The target is an ArsR family transcriptional regulator from Spirochaetota.

Target sequence: MITFKYGEALVWAVRDPERSRIIRLLAERRAHVSDIEQELGIPAHRVVSHLELLASVNLVEHTVTADTYPEYTVSRSMRPLINNYLAIGTQQTGENYPRARS

Starting antibody Fv, numbered sequentially along each chain: VH: EVQLVESGGDLVKPGGSLKLSCAASGFNFGNFAMSWVRQTPDKRLEWVATITSKRGRTYYPDSVKGRFTISRDNAKNTLYLQMSSLKSEDSAMYYCAREYPFFKALFAYWGQGTLVTVSA VL: DIVMTQSPSSLTVTAGEKVTMSCTSSQSLYDSRLNENFVTWYQQKPGQPPKVLIYWAEFRFSGVPDRFTGSGSGTDFTLTISSVQAEDLAVYYCQNGLTVPATFGGGTKLELK

Folding the sequences together gives this model.
Amino acid sequence: MITFKYGEALVWAVRDPERSRIIRLLAERRAHVSDIEQELGIPAHRVVSHLELLASVNLVEHTVTADTYPEYTVSRSMRPLINNYLAIGTQQTGENYPRARS
Amino acid sequence: EVQLVESGGDLVKPGGSLKLSCAASGFNFGNFAMSWVRQTPDKRLEWVATITSKRGRTYYPDSVKGRFTISRDNAKNTLYLQMSSLKSEDSAMYYCAREYPFFKALFAYWGQGTLVTVSA
Amino acid sequence: DIVMTQSPSSLTVTAGEKVTMSCTSSQSLYDSRLNENFVTWYQQKPGQPPKVLIYWAEFRFSGVPDRFTGSGSGTDFTLTISSVQAEDLAVYYCQNGLTVPATFGGGTKLELK
């Protein structure tokens, strides 16, 4: 078990405002790269770069669907930690999510 | 840092069998599709097999289908390629590759390779 | 299967020169969902494994110098090196990333005078 990685990975990942927004979206629902691009306004090639990084540290995971494009969501094992992070951020400012506080 | 280390390459006779291994480190192995790509002596690159994350679905080109089996042990962070009915055209440097986290084959990280030679 | 054809097979140039090489696919590599062309360019230096340079036809992979530029769409793609350095001696491969099987071009070998 790499408990040391869980806490450090999340803190490190959310220092990037785009990754923080991606994590917040994927905590609420599953999404394709195109959905993330369209909703967050982050170019698809940068979304993919962020998702690779997040997957490498087990913050997100993907599934193959019937339409052959992966669908992403936050990692099942990391969901409690991510939910706690999002709750703390919401309580602190309401509007000022990680980008404004970094 | 992503590291992939192949082993098990050897000299074998036609019709023989060989099992390759790839030890992975520096990333969450179970979250990534993994592939084998080979480079023949004429320097041509050829995709050989892919195994997806989680469910472990496997894909092969017609040239090796039915003869090669890709598998993974996520507890050991190890990728395998079981090769059987080997032919001289299977002689190549075999690379372990981690795909970018898409079904679309983007081989972002490669090992150093292990050499397989098939000759009488 | 999609056939990837590269030209020229080899190039010999002087350091500092601009180099352009081409890759043509037998079918369009355009993906309408992402509005991107799924071509990957790899560099393979002598004695080393391939290393990704460019993905989706035009985007540099992390750590790739900005002298490397990918362009093109549909079936016609180019890799450009704006000012060739000694360390750029390698074989360059393009790859179909849109369909299974993943197929590679035959490579373009870059040599310096």

All structures and binding effects described here come from computation, not from experiment.

## Trial 1: light-chain 56

What happens when light-chain W56M puts methionine in CDR-L2?

Result: The variant is predicted to bind far worse. Trp56 packs against Ala44, His45 and Val48 on a target helix, while the methionine variant cannot be placed reliably on the target. A thin, flexible side chain probably cannot replace the broad indole ring. The parent stays.

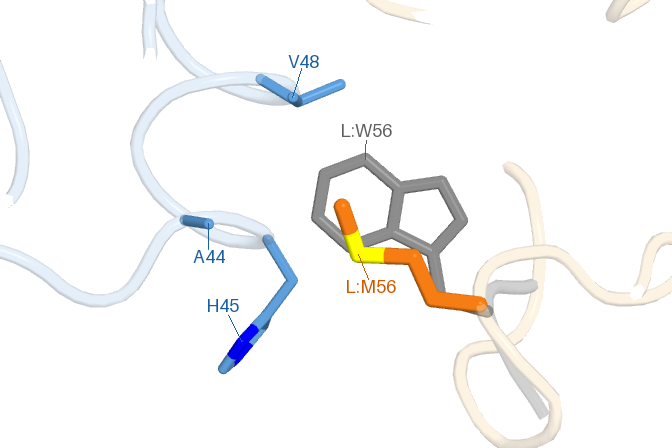
Light-chain W56M beside target Ala44, His45 and Val48, with the old side chain gray, the new one orange and target residues blue. Dashes in these pictures mark polar contacts in a single prediction; the description keeps to bonds found in a majority of the models.

## Trial 2: heavy-chain 31

How does heavy-chain N31D, in CDR-H1, affect the complex?

Result: It is predicted to destabilize the complex greatly, and is dropped. Asn31 hydrogen-bonds to target Asn58 and the backbone of Ala55. The variant's position is uncertain, but aspartate lacks the amide group that can donate hydrogen bonds to a backbone carbonyl, a plausible cause.

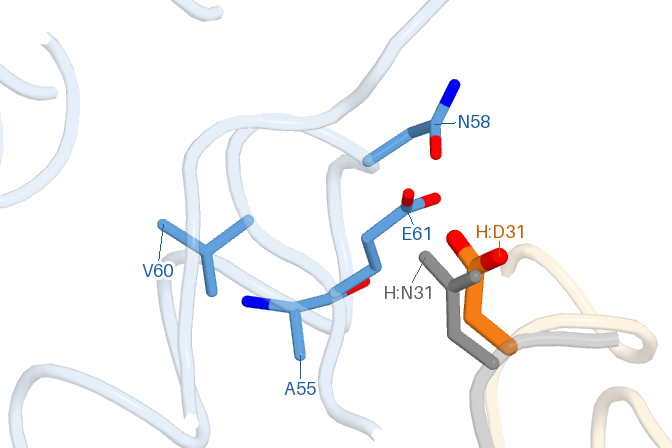
Heavy-chain N31D, laid onto the parent's pose, near target Ala55, Asn58, Val60 and Glu61.

## Trial 3: heavy-chain 32

What does heavy-chain F32L do in the same loop?

Result: Predicted binding is far worse, so the parent is kept. Phe32 rests on the target's helical Ala55 and Ser56, and with leucine no dependable arrangement emerges. The flat ring may cover these small residues in a way that hydrophobicity alone cannot.

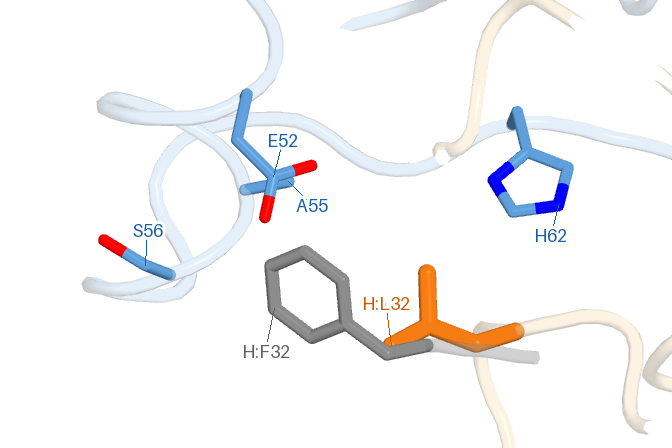
Heavy-chain F32L with target Glu52, Ala55, Ser56 and His62.

## Trial 4: light-chain 33

How does light-chain R33K, in CDR-L1, fare?

Result: The variant is predicted to bind better and becomes the parent. Arg33 forms a salt bridge with target Asp67 and packs on Tyr69. Lys33 gives up the bridge but lies against target Ser34 and Tyr69, and heavy-chain Phe103 now also reaches Tyr69. The added packing may compensate, though the contacts do not settle the reason.

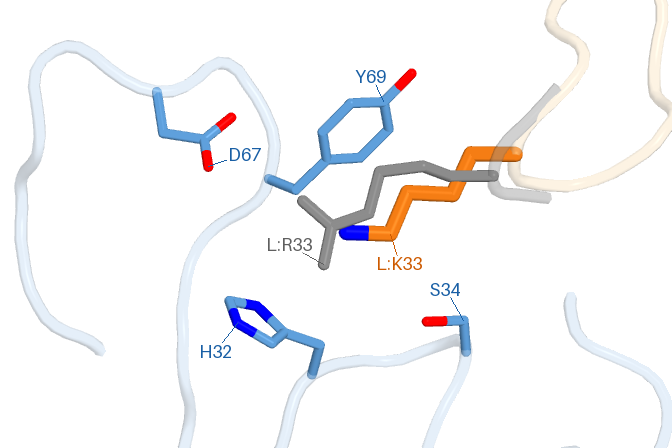
Light-chain R33K with target Ser34, Asp67 and Tyr69.

## Trial 5: heavy-chain 53, 98 and 101

What follows from heavy-chain S53P in CDR-H2, with R98Y and P101R in CDR-H3?

Result: Together they are predicted to destabilize the complex, and none is kept. Position 53 trades a hydrogen bond to target His62 for packing on Val64. Tyr98 loses arginine's salt bridge to target Glu52; Arg101 forms its own, but lacks proline's backbone hydrogen bond to Tyr72. Heavy-chain Asn28 and Asn31 also lose their hydrogen bonds to the target backbone. No single mutation can be blamed.

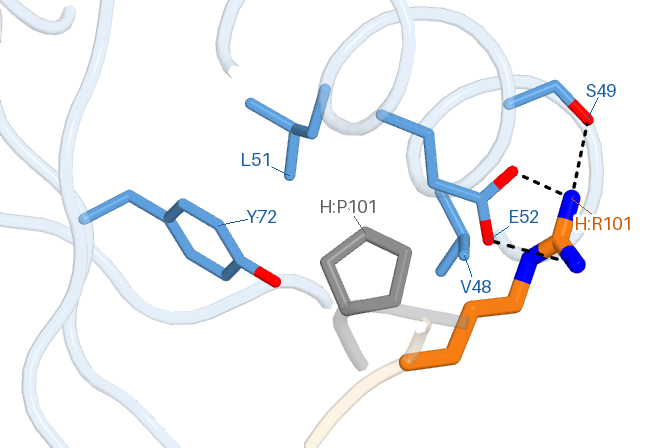
Heavy-chain P101R with target Val48, Leu51, Glu52 and Tyr72.

## Trial 6: heavy-chain 101

What is the effect of heavy-chain P101F alone?

Result: This mutation is predicted to stabilize the complex and is carried forward. Pro101 touches target Glu52 and hydrogen-bonds through its backbone to Tyr72. Phe101 spreads across helical Leu51, Glu52 and Ala55 and strand residues Val60, Glu61, His62 and Tyr72, with a backbone hydrogen bond to Glu52. Heavy-chain Phe32 also reaches Glu52. Filling the space between helix and strands probably outweighs the packing that heavy-chain Thr52 and Phe102 lose on target Val64 and Val33.

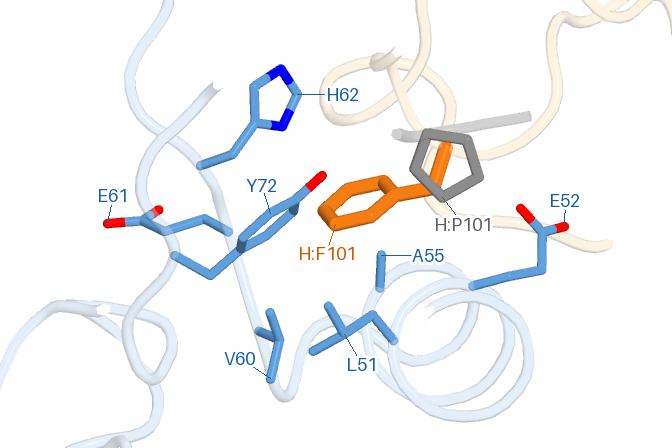
Heavy-chain P101F among target Leu51, Glu52, Ala55, Val60, His62 and Tyr72.

## Trial 7: heavy-chain 100

How does the neighbouring CDR-H3 position respond to heavy-chain Y100P?

Result: The variant is predicted to bind worse and is set aside. Tyr100 lies across target Val48 and Glu52, whereas proline only grazes Glu52. Losing the ring likely uncovers this helix face, and proline may also constrain the loop.

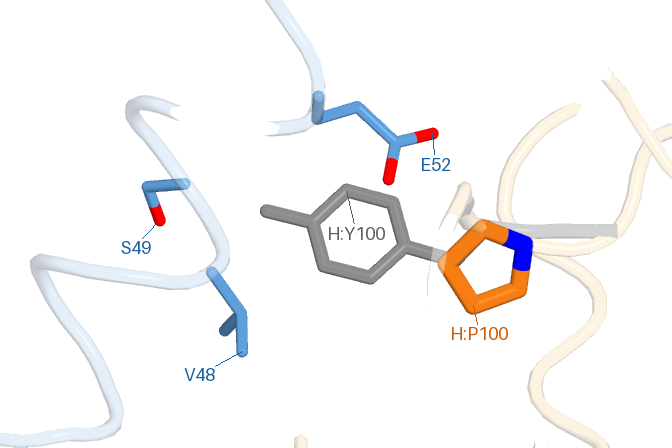
Heavy-chain Y100P with target Val48, Ser49 and Glu52.

## Trial 8: light-chain 33

What does light-chain K33I change?

Result: Predicted binding is about the same, and lysine stays. Both side chains pack on target Tyr69, and light-chain Leu34 gains packing on that ring as Asp31 loses it. The contact appears to need only a hydrocarbon surface, which either residue offers.

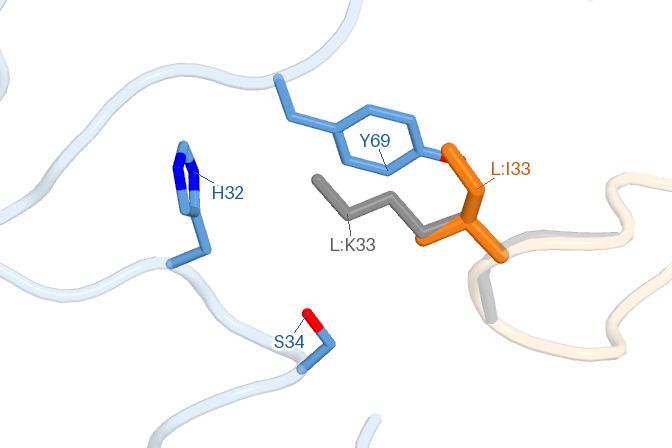
Light-chain K33I with target His32, Ser34 and Tyr69.

## Trial 9: heavy-chain 102 and 103, light-chain 31

How do heavy-chain F102R and F103Y in CDR-H3 combine with light-chain D31E in CDR-L1?

Result: The combination is predicted to bind worse, leaving the parent in place. Phe102 only brushes target Tyr72, while Arg102 packs against and hydrogen-bonds to His62. Tyr103 keeps target Tyr69 but loses Pro70, and heavy-chain Phe101 slips off Glu61. Light-chain Glu31 retains aspartate's hydrogen bond and packing with Tyr69. The lost packing may outweigh the new bond, but the effects cannot be separated.

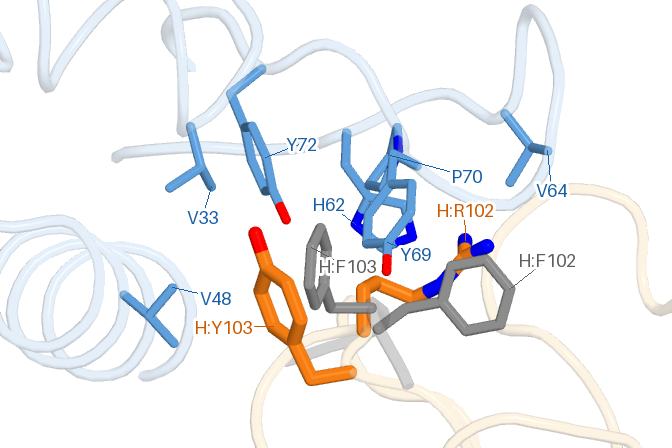
Heavy-chain F102R and F103Y with target His62, Tyr69, Pro70 and Tyr72.

## Trial 10: heavy-chain 28 and 100, light-chain 33

What comes of heavy-chain N28Y in CDR-H1 and Y100F in CDR-H3, plus light-chain K33R?

Result: The set is predicted to stabilize the complex, giving a new parent. Tyr28 keeps the backbone hydrogen bond to target Ser56 and the packing on Asn58, but loses the hydrogen bond to Asn58. Phe100 covers target Val48 and Glu52 as tyrosine does, and Arg33 restores the salt bridge to Asp67.

Elsewhere, heavy-chain Phe27 gains packing on target Ser56 and light-chain Tyr55 hydrogen-bonds to Ser49, while light-chain Asp31 leaves Tyr69. The credit belongs to the set, especially since lysine is favored over arginine in trial 4.

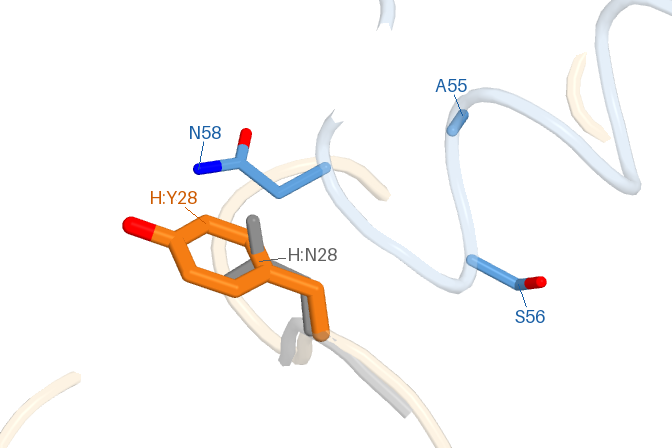
Heavy-chain N28Y with target Ala55, Ser56 and Asn58.

## Trial 11: heavy-chain 103 and 104, light-chain 32

What do heavy-chain F103S and K104R do alongside light-chain S32P in CDR-L1?

Result: They leave predicted stability essentially unchanged and are not adopted. Serine loses Phe103's packing on the target loop at Thr68 and Pro70. Arg104 skims Thr68, where lysine has no lasting contact, and light-chain position 32 makes none in either form. Heavy-chain Lys54 and Arg55 gain packing on target Val64, possibly offsetting the loss.

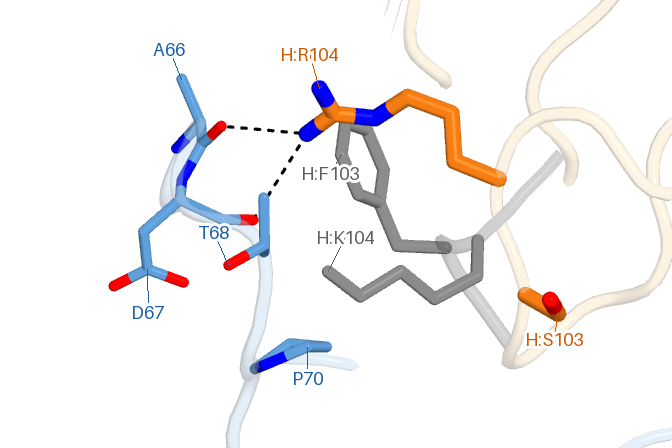
Heavy-chain F103S and K104R with target Asp67, Thr68 and Pro70.

## Trial 12: light-chain 36

What is the outcome of light-chain E36S, also in CDR-L1?

Result: The variant is predicted to bind about as well as the parent, which is retained. Neither glutamate nor serine makes steady contact with the target, which probably explains why removing the charge matters little.

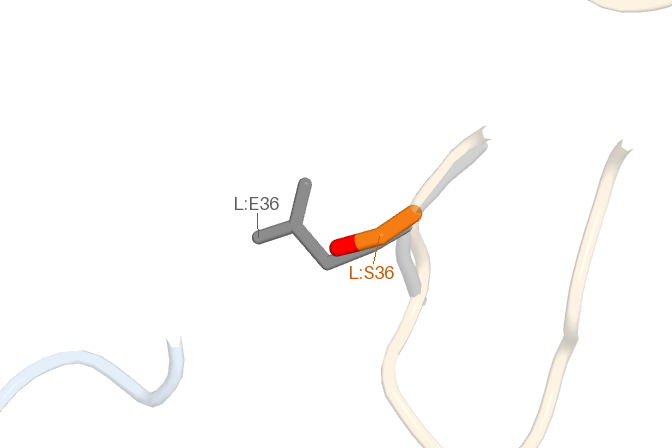
Light-chain E36S, with no target residue near enough to draw.

## Trial 13: heavy-chain 28 and 101, light-chain 59

How does the design respond to heavy-chain Y28H and F101K with light-chain F59D in CDR-L2?

Result: These mutations are predicted to destabilize the complex severely and are discarded. In the parent, Tyr28 meets target Ser56 and Asn58, Phe101 sits between helix and strands, and light-chain Phe59 packs on His45. The variant has no trustworthy placement. Charges replacing packed rings are a plausible cause, but no mutation is isolated.

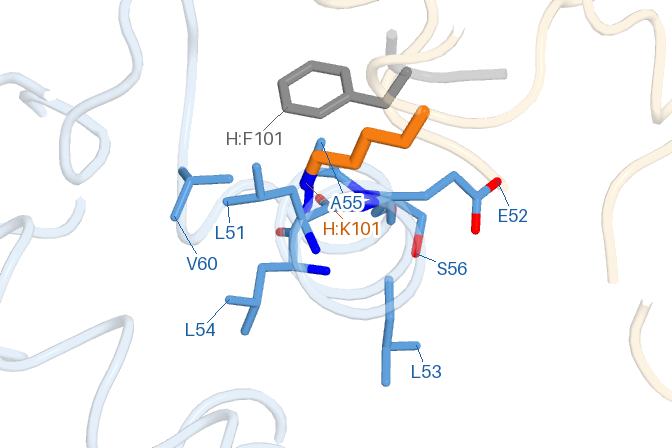
Heavy-chain F101K, laid onto the parent's pose, near target Leu51, Glu52, Ala55 and Val60.

## Trial 14: heavy-chain 32

What does heavy-chain F32D do to CDR-H1?

Result: Binding is predicted to be worse, so phenylalanine remains. Phe32 packs on target Glu52, Ala55 and Ser56; aspartate instead brings a negative charge near Glu52. Heavy-chain Phe101 shifts from target Leu51, Ala55 and Val60 toward Val33, while heavy-chain Asn31 gains packing on Ala55 and Glu61. Repulsion may contribute, but neutral leucine also fares poorly in an earlier parent, pointing to the missing ring as the shared cause.

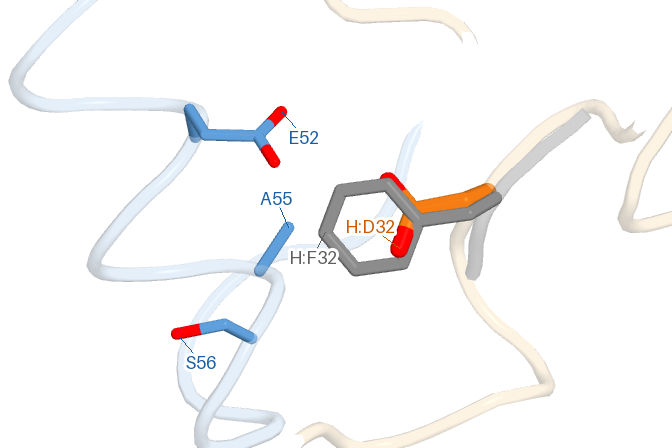
Heavy-chain F32D with target Glu52, Ala55 and Ser56.

## Trial 15: heavy-chain 31

How does heavy-chain N31L compare with the parent?

Result: It is predicted to bind worse and is not kept. Asn31 hydrogen-bonds to target Asn58 and the backbones of Ala55 and Val60, while leucine merely rests against Ala55 and Asn58. As with aspartate, the likely problem is the loss of a hydrogen-bond donor.

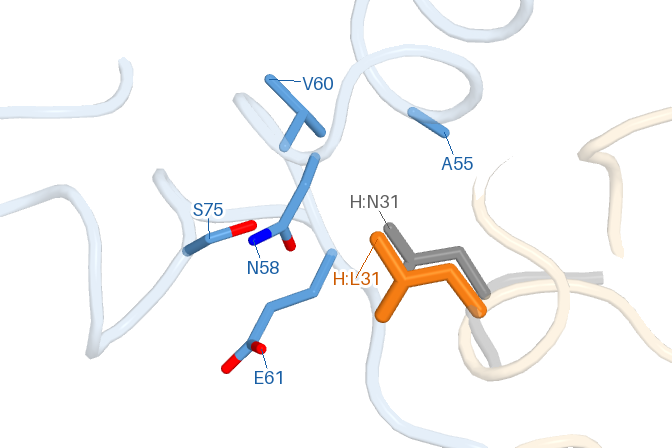
Heavy-chain N31L with target Ala55, Asn58, Val60 and Glu61.

## The final design

The best design comes from trial 10. It carries heavy-chain N28Y, Y100F and P101F, with light-chain position 33 back at arginine. It is predicted to bind far better than the start, and its interface is modelled with confidence.

Final sequence: VH: EVQLVESGGDLVKPGGSLKLSCAASGFYFGNFAMSWVRQTPDKRLEWVATITSKRGRTYYPDSVKGRFTISRDNAKNTLYLQMSSLKSEDSAMYYCAREFFFFKALFAYWGQGTLVTVSA VL: DIVMTQSPSSLTVTAGEKVTMSCTSSQSLYDSRLNENFVTWYQQKPGQPPKVLIYWAEFRFSGVPDRFTGSGSGTDFTLTISSVQAEDLAVYYCQNGLTVPATFGGGTKLELK

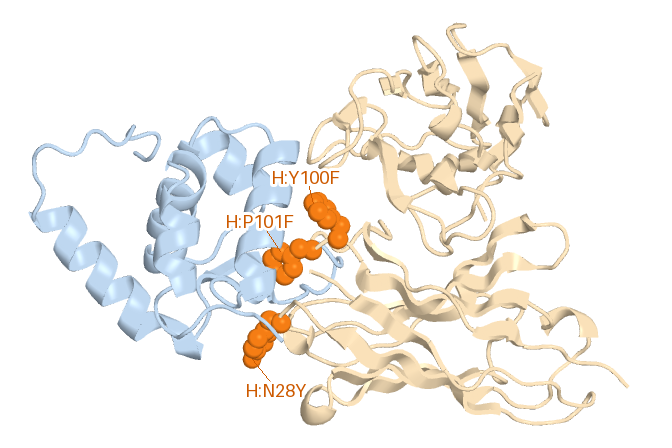
The final complex, with the target pale blue, the binder pale orange and side chains that differ from the start as orange spheres.

## What this target wants

The predictions favor aromatic rings along the target helix from Ala44 to Ser56. Light-chain Trp56 covers Ala44, His45 and Val48, heavy-chain Phe100 or Tyr100 covers Val48 and Glu52, and heavy-chain Phe32 covers Glu52, Ala55 and Ser56. Heavy-chain Phe101, reaching from this helix to the strands, gives the clearest gain traceable to one mutation.

Among polar contacts, the predictions favor the amide of heavy-chain Asn31 against the target backbone. The final model also pairs heavy-chain Arg98 and Lys54 with target Glu52 and Glu61, though neither is tested alone. Light-chain position 33 packs on target Tyr69 as arginine, lysine or isoleucine, and light-chain position 36 tolerates serine.

The predictions disfavor replacing the helix-facing rings with smaller or charged side chains, placing an acid beside target Glu52, and removing the hydrogen-bond donor at heavy-chain position 31.